# A helical minibinder against a streptococcal DNA repair protein

The surface that this binder covers is helical, with leucine, isoleucine and valine side chains lying among charged and polar neighbours. It belongs to a DNA repair protein from Streptococcus, and the sequence shown may be just one domain of that protein.

Target sequence: MEEKYLRKLRRSDLFELLVSQAEKIESLEAKVSDLEKQLEDKTLLIEKAGSIAEASLQINKIFETAQAAADQYLANIERLASESHSEKVEQ

Starting minibinder, 94 residues: SEELAITIIELAIRVILFARTLVVLYEFADDDEAEALRRMLEGVLRTFANLETQLESAIEEERRRGNEEAVRAAERALASVRENSRAVRRALNS

A model of the two together, with the target as the first chain:
Amino acid sequence: MEEKYLRKLRRSDLFELLVSQAEKIESLEAKVSDLEKQLEDKTLLIEKAGSIAEASLQINKIFETAQAAADQYLANIERLASESHSEKVEQ
Amino acid sequence: SEELAITIIELAIRVILFARTLVVLYEFADDDEAEALRRMLEGVLRTFANLETQLESAIEEERRRGNEEAVRAAERALASVRENSRAVRRALNS
């Protein structure tokens, strides 16, 4: 996604994007960890796992902060959208 | 393995998008939001540093295996991580 499109998004859209990317990042971190455990060279796996664990911890911290803010904002947006959407969907 | 390298590359791309999104939010943040967003961006810088190490290791490993496609993709991801790390530092200094 290009930066110019990011600047056109509403604040709520940006938080939704953060949450979406955070979920994908967490999934990828888990996959990297699993793949490294499958490697035969356990000494290198221990060193790589240490570096990946540090990255995962930092990313998880970012997710927790961003998700909390996004949840609050998205709840407000969903409430407003649900009010309008129910009127439209009845057709 | 090739799957490990590809997964690290995709991880880097997602962290870059995450970082760019944070920079936009930071530019318009009030004082209370700015503190939390700045801490997240500093965390992203540490994550970028770790990704550089992981990408460098992946490049070396895949080059030894003769997987030129994975090497080229990882080298592009590494260059992009470095570029976006600089952009985040610029945003934090603005």

All structures and effects on binding here are a model's best guesses, not measurements.

In the starting design, the binder's first helix runs along the target from R7 to E36, and its second helix adds further contacts. Each variant is made from and compared with the reference, meaning the best design so far. Its changes carry forward only if it improves on that reference.

## The nonpolar face and its surroundings

The predicted grip of the variant with L4->F and F18->D loosens greatly. In the reference, binder L4 rests against target V32, L35 and E36, while binder F18, farther along the first helix, meets target L18, Q21, I25 and I62. The variant cannot be placed reliably on the target. Burying a charged aspartate among nonpolar groups is a likely cause, but the larger side chain at position 4 may also contribute.

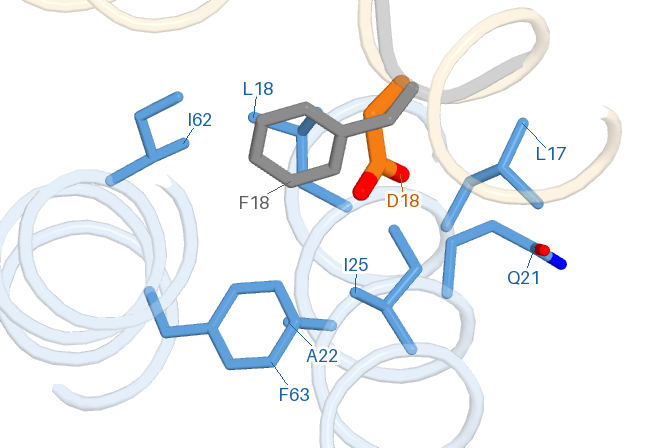
Binder F18->D laid onto the reference pose near target L18, Q21, I25 and I62, with the old side chain gray, the new one orange and target residues blue. Throughout, dashed lines are the polar contacts of just the one model drawn; the text counts only contacts that most of the models share.

Due to A36->F, the modelled interaction is reinforced, and this variant becomes the reference. The alanine, in the binder's second helix, only grazes target T65, and the phenylalanine has no consistent partner on the target. Direct contacts therefore do not explain the gain.

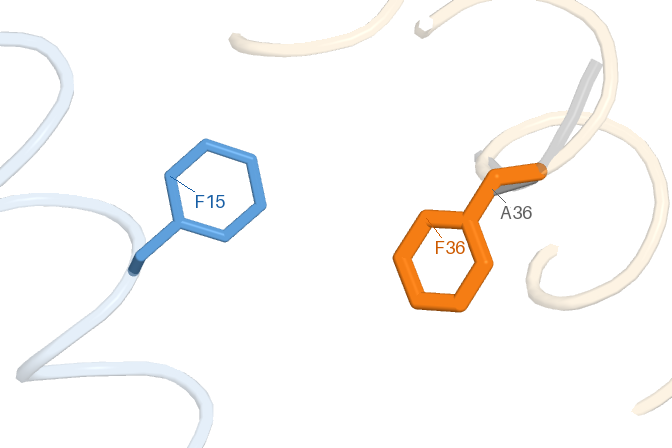
Binder A36->F near target F15, with the old binder laid onto the new pose.

F18->M: a worse binder, by prediction. The ring of binder F18 now lies against target L18, Q21, A22 and I25. Methionine keeps the other partners but loses target L18. Nonpolar character alone thus seems insufficient: a broad, rigid ring probably fills this site better than a slender, flexible chain.

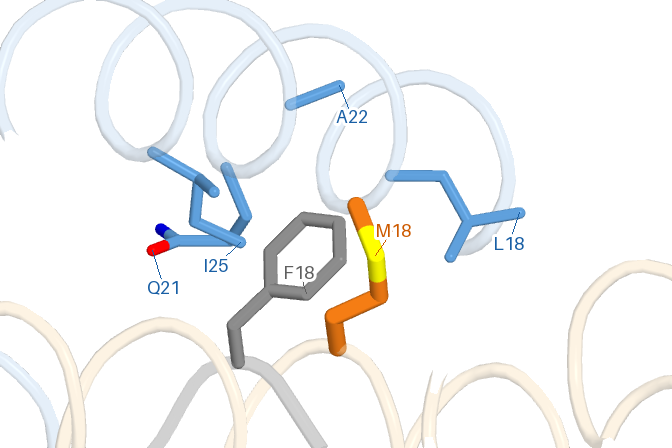
Binder F18->M beside target L18, Q21, A22 and I25.

Should the binder carry I8->S, its affinity for the target is expected to fall sharply. I8, in the first helix, leans on target V32, and with serine there the model finds no dependable arrangement of the complex. The small polar residue may leave the valine uncovered, or it may weaken the binder's own fold.

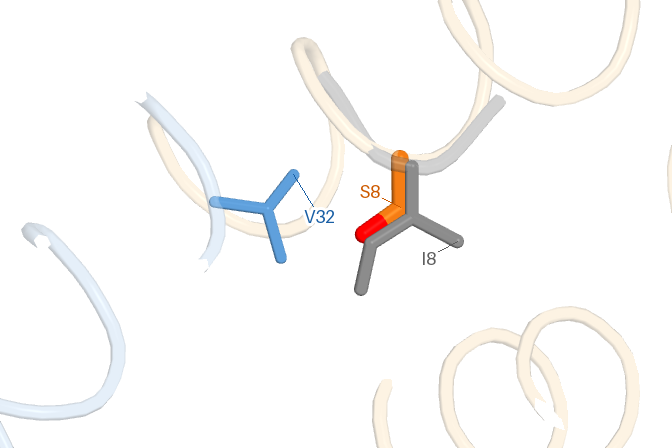
Binder I8->S beside target V32.

In the A73->L variant, computed recognition of the target is poorer than in the reference. The alanine, in the binder's third helix, touches target F63. Leucine meets target S56 instead, and the binder moves, bringing its L17 against target L17. The added bulk may push the partners into a less favorable fit.

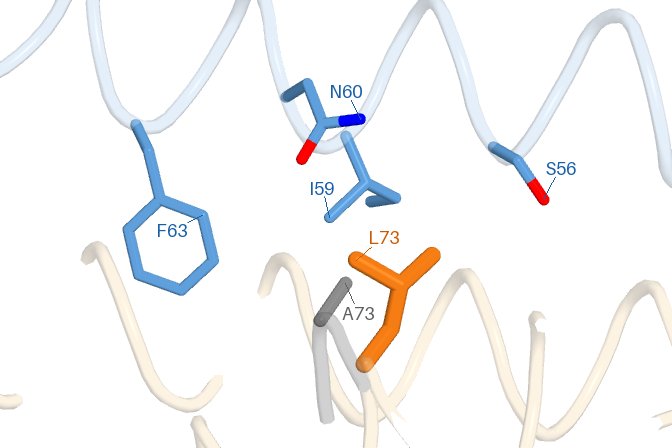
Binder A73->L with target S56, I59, N60 and F63.

The modelled grip of the variant with E3->T and L22->S neither tightens nor loosens. Both changes lie in the first helix. Threonine gives up the salt bridge from binder E3 to target K31 but stays against target L35, while serine only brushes target L18, which the leucine covered. The binder settles differently, with its T21 reaching target L17 and its M40 reaching target L18. These new contacts may offset the losses.

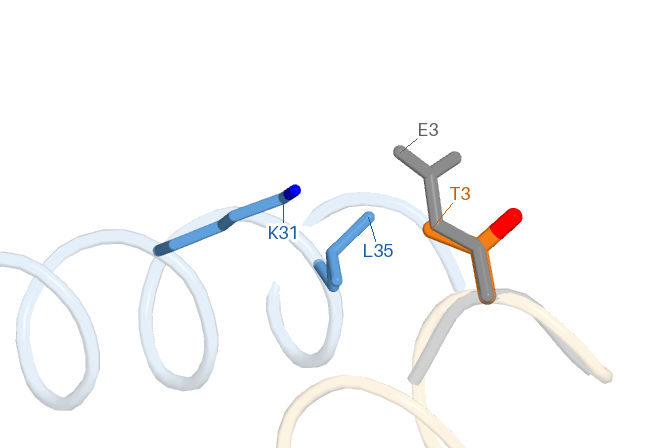
Binder E3->T near target K31 and L35, with the old binder laid onto the new pose.

## The middle of the first helix

Due to L11->A, the predicted interaction is severely undermined. Binder L11 nestles among target I25, L28 and E29, whereas the alanine variant has no convincing bound position. A methyl group is presumably too short to fill this space.

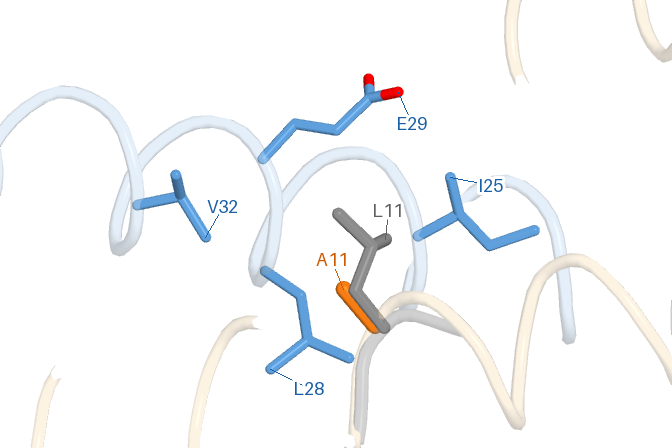
Binder L11->A laid onto the reference pose near target I25, L28, E29 and V32.

L11->M: a worse binder in the model. Methionine still reaches target L28 and E29 but loses I25. The binder shifts, its L17 meeting target L17 and its Q54 losing a hydrogen bond to target E36. Together with the alanine result, this suggests that position 11 needs nonpolar bulk and also benefits from leucine's branched shape.

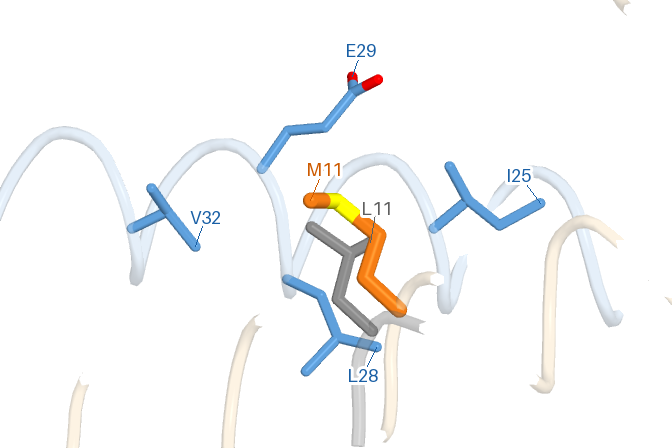
Binder L11->M among target I25, L28, E29 and V32.

Should the binder carry L22->I, its predicted affinity will hold steady. Isoleucine lies against target L18 as leucine does, which fits the similar chemistry of these isomers. Elsewhere, binder E2 picks up target I59 and binder T7 picks up target L35, without evident benefit.

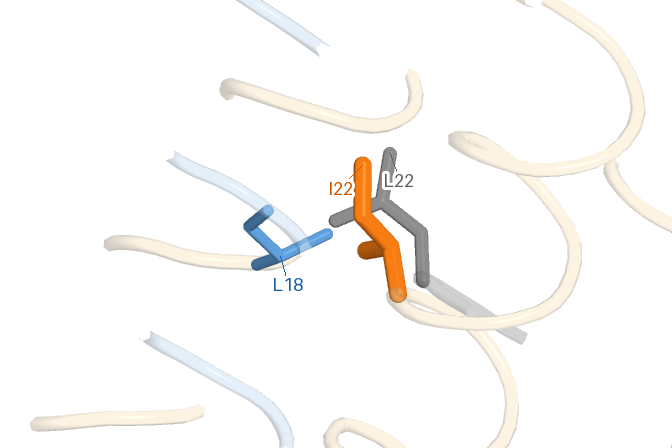
Binder L22->I beside target L18.

## The flanks of the interface

In the variant with F28->Q and T47->K, predicted recognition of the target is improved over the reference, and both changes carry forward. Binder F28, late in the first helix, only skims target R7 and R11, whereas glutamine forms a hydrogen bond to that R11. In the second helix, binder T47 scarcely reaches target E29, whereas the longer, positive lysine forms a salt bridge with it. Binder R14 meanwhile loses its hydrogen bond to target Q21. Each change gives a charged target residue a suitable partner, but neither can be credited alone.

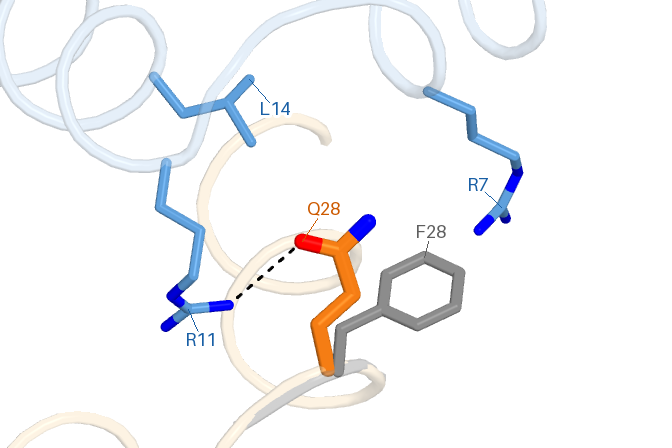
Binder F28->Q near target R7, R11 and L14.

The computed grip of the variant with L4->A and L17->M loosens. Alanine at binder position 4 retains target L35 but lets go of V32 and E36. Methionine at position 17 keeps the leucine's contact with target Y73 and adds target Q21 and A70. Lost packing at position 4 is a plausible cause, although the effects cannot be separated.

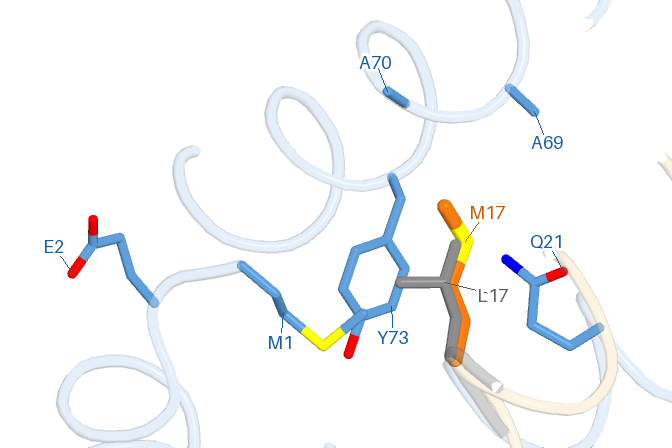
Binder L17->M near target Q21, A69, A70 and Y73.

Due to R20->Y and A70->W, the interaction is predicted to be undermined. Binder R20, in the first helix, has a salt bridge to target E2, which tyrosine trades for glancing contact with target E3, L6 and Y73. In the third helix, binder A70 hardly meets target I59, while tryptophan presses against target Q58 and I62 and hydrogen-bonds to that Q58. Binder E3 gains packing against target K31, but binder I8 parts from target V32. The large rings may be accommodated at the expense of existing contacts.

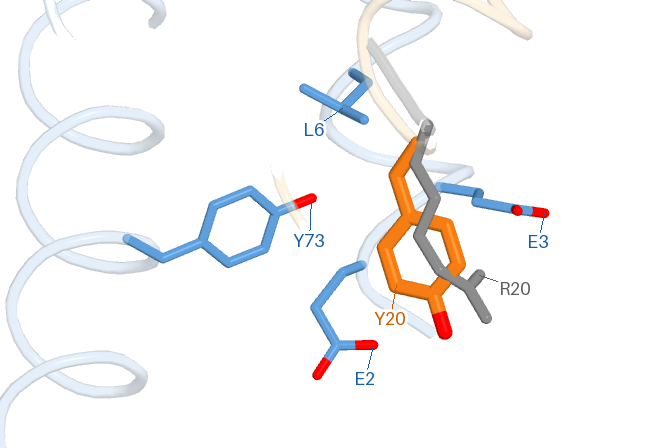
Binder R20->Y with target E2, E3, L6 and Y73.

L17->Q: a better binder by prediction, and the new reference. Leucine's contact with target Y73 gives way to a hydrogen bond, involving the backbone, between binder Q17 and target Q21. Binder T21, a helical turn away, also gains a hydrogen bond to target Q21, while binder L25 loses touch with target R11. Satisfying the polar groups of the target's glutamine may be worth more than the packing surrendered.

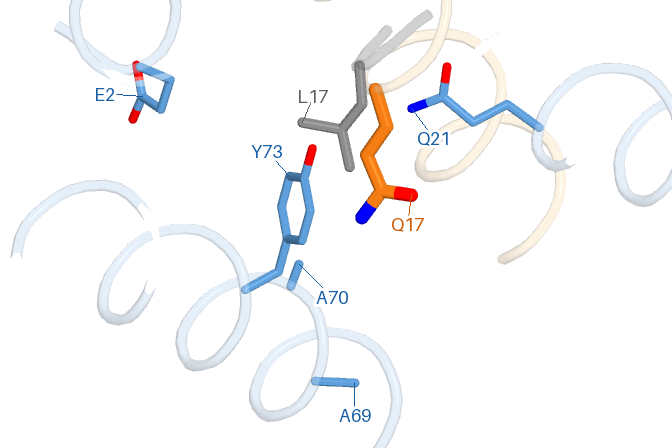
Binder L17->Q near target Q21, A69, A70 and Y73.

## Around the start of the target chain

Should the binder carry A87->R, its affinity is expected to hold steady. The alanine, in the third helix, makes no lasting contact with the target, while arginine forms a salt bridge to target E3. Such a pair may only repay the cost of shedding water and ordering a long side chain.

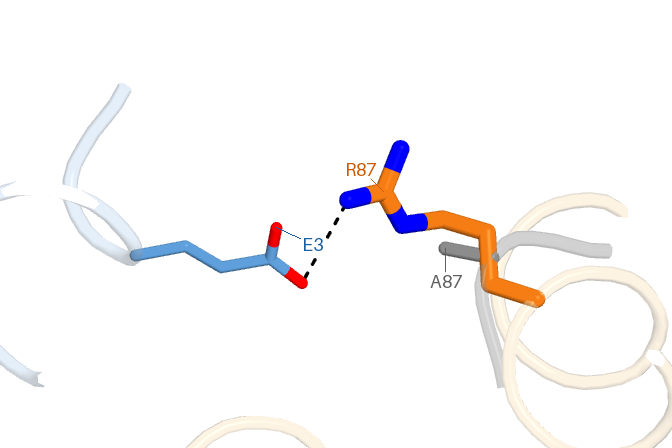
Binder A87->R beside target E3.

In the L25->E variant, modelled recognition of the target is far poorer than in the reference. Binder L25, in the first helix, covers a nonpolar patch formed by target L14, F15 and L18. With glutamate, no trustworthy complex emerges, probably because this patch cannot replace the water that a buried carboxylate gives up.

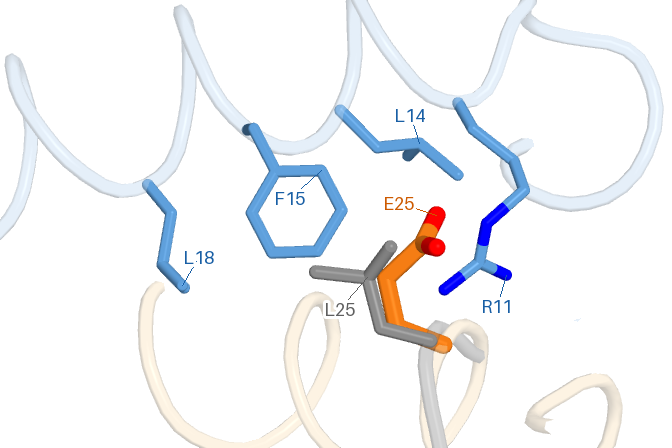
Binder L25->E laid onto the reference pose near target R11, L14, F15 and L18.

## Along the sides of the first helix

The predicted grip of the L22->P variant loosens greatly. Proline still touches target L18, as leucine does, but the binder shifts. Since isoleucine is tolerated here, as is serine alongside E3->T, the likely problem is the backbone: proline lacks an amide hydrogen and tends to bend or break a helix.

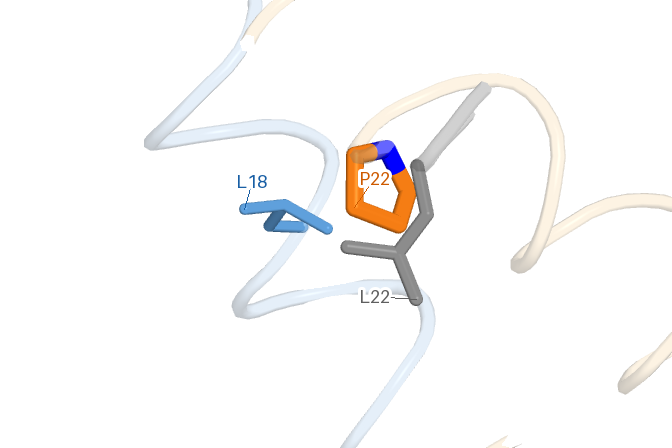
Binder L22->P beside target L18.

With E2->F, the computed interaction is undisturbed. Binder E2 touches target A55 and hydrogen-bonds to target S56. Phenylalanine forfeits that bond but spreads across target A55, Q58 and I59, apparently an even exchange of polar for nonpolar contact.

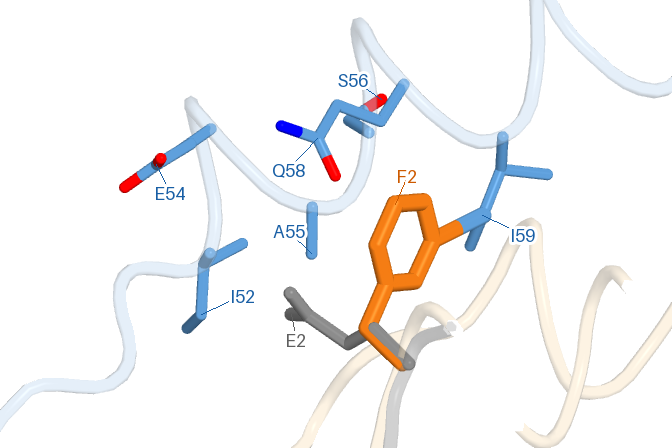
Binder E2->F near target A55, S56, Q58 and I59.

R20->I: no appreciable change in predicted binding. The arginine now makes only faint contact with target E3 and L6. Isoleucine sits more closely against that E3, but binder T21 loses target L14 and binder V24 loses target R7. The local gain and the neighbouring losses may cancel.

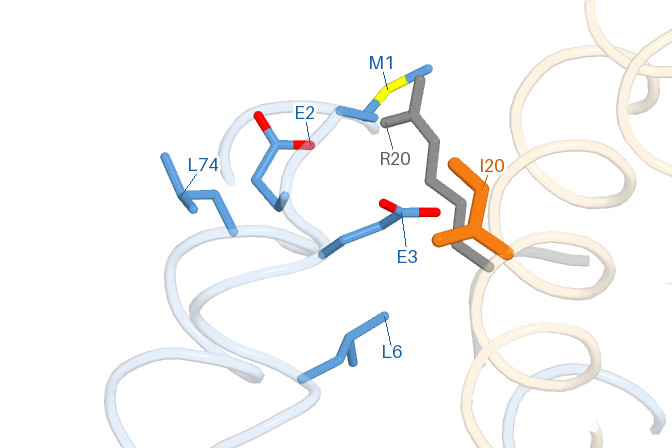
Binder R20->I near target E2, E3 and L6.

## The interface as a whole

The best design is the L17->Q variant, which also carries F28->Q, A36->F and T47->K. It is predicted to bind far better than the starting design.

Final sequence: SEELAITIIELAIRVIQFARTLVVLYEQADDDEAEFLRRMLEGVLRKFANLETQLESAIEEERRRGNEEAVRAAERALASVRENSRAVRRALNS

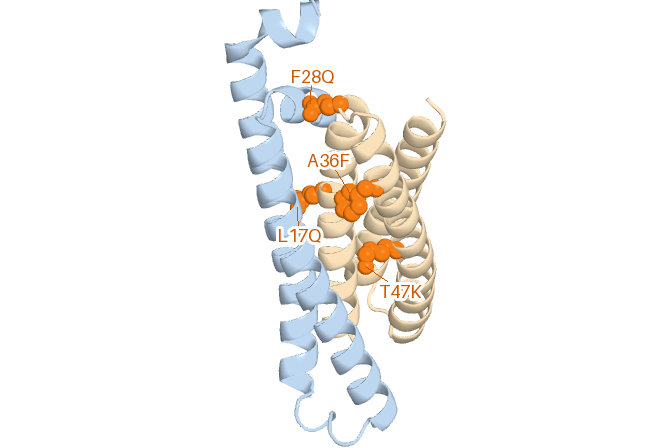
The final complex, with the target pale blue, the binder pale orange and side chains that differ from the start as orange spheres.

The predictions favor a first helix with a well-fitted nonpolar face: binder I8 against target V32, binder L11 between target I25 and L28, binder F18 across target L18 to I25, and binder L25 on target L14, F15 and L18. Keeping binder L4 also seems prudent, though it is never changed alone.

Beside that face, they favor matched polar partners: binder Q17 at target Q21 and, as a jointly tested pair, binder Q28 at target R11 and binder K47 at target E29. Phenylalanine is preferred to alanine at binder position 36, for unclear reasons. Binder positions 2, 3, 20, 22 and 87 accept some substitutions without gain.

The predictions argue against shrinking the main nonpolar side chains, placing charge on the target's nonpolar patches, putting proline within the first helix, and adding bulk at binder position 73 or possibly 70.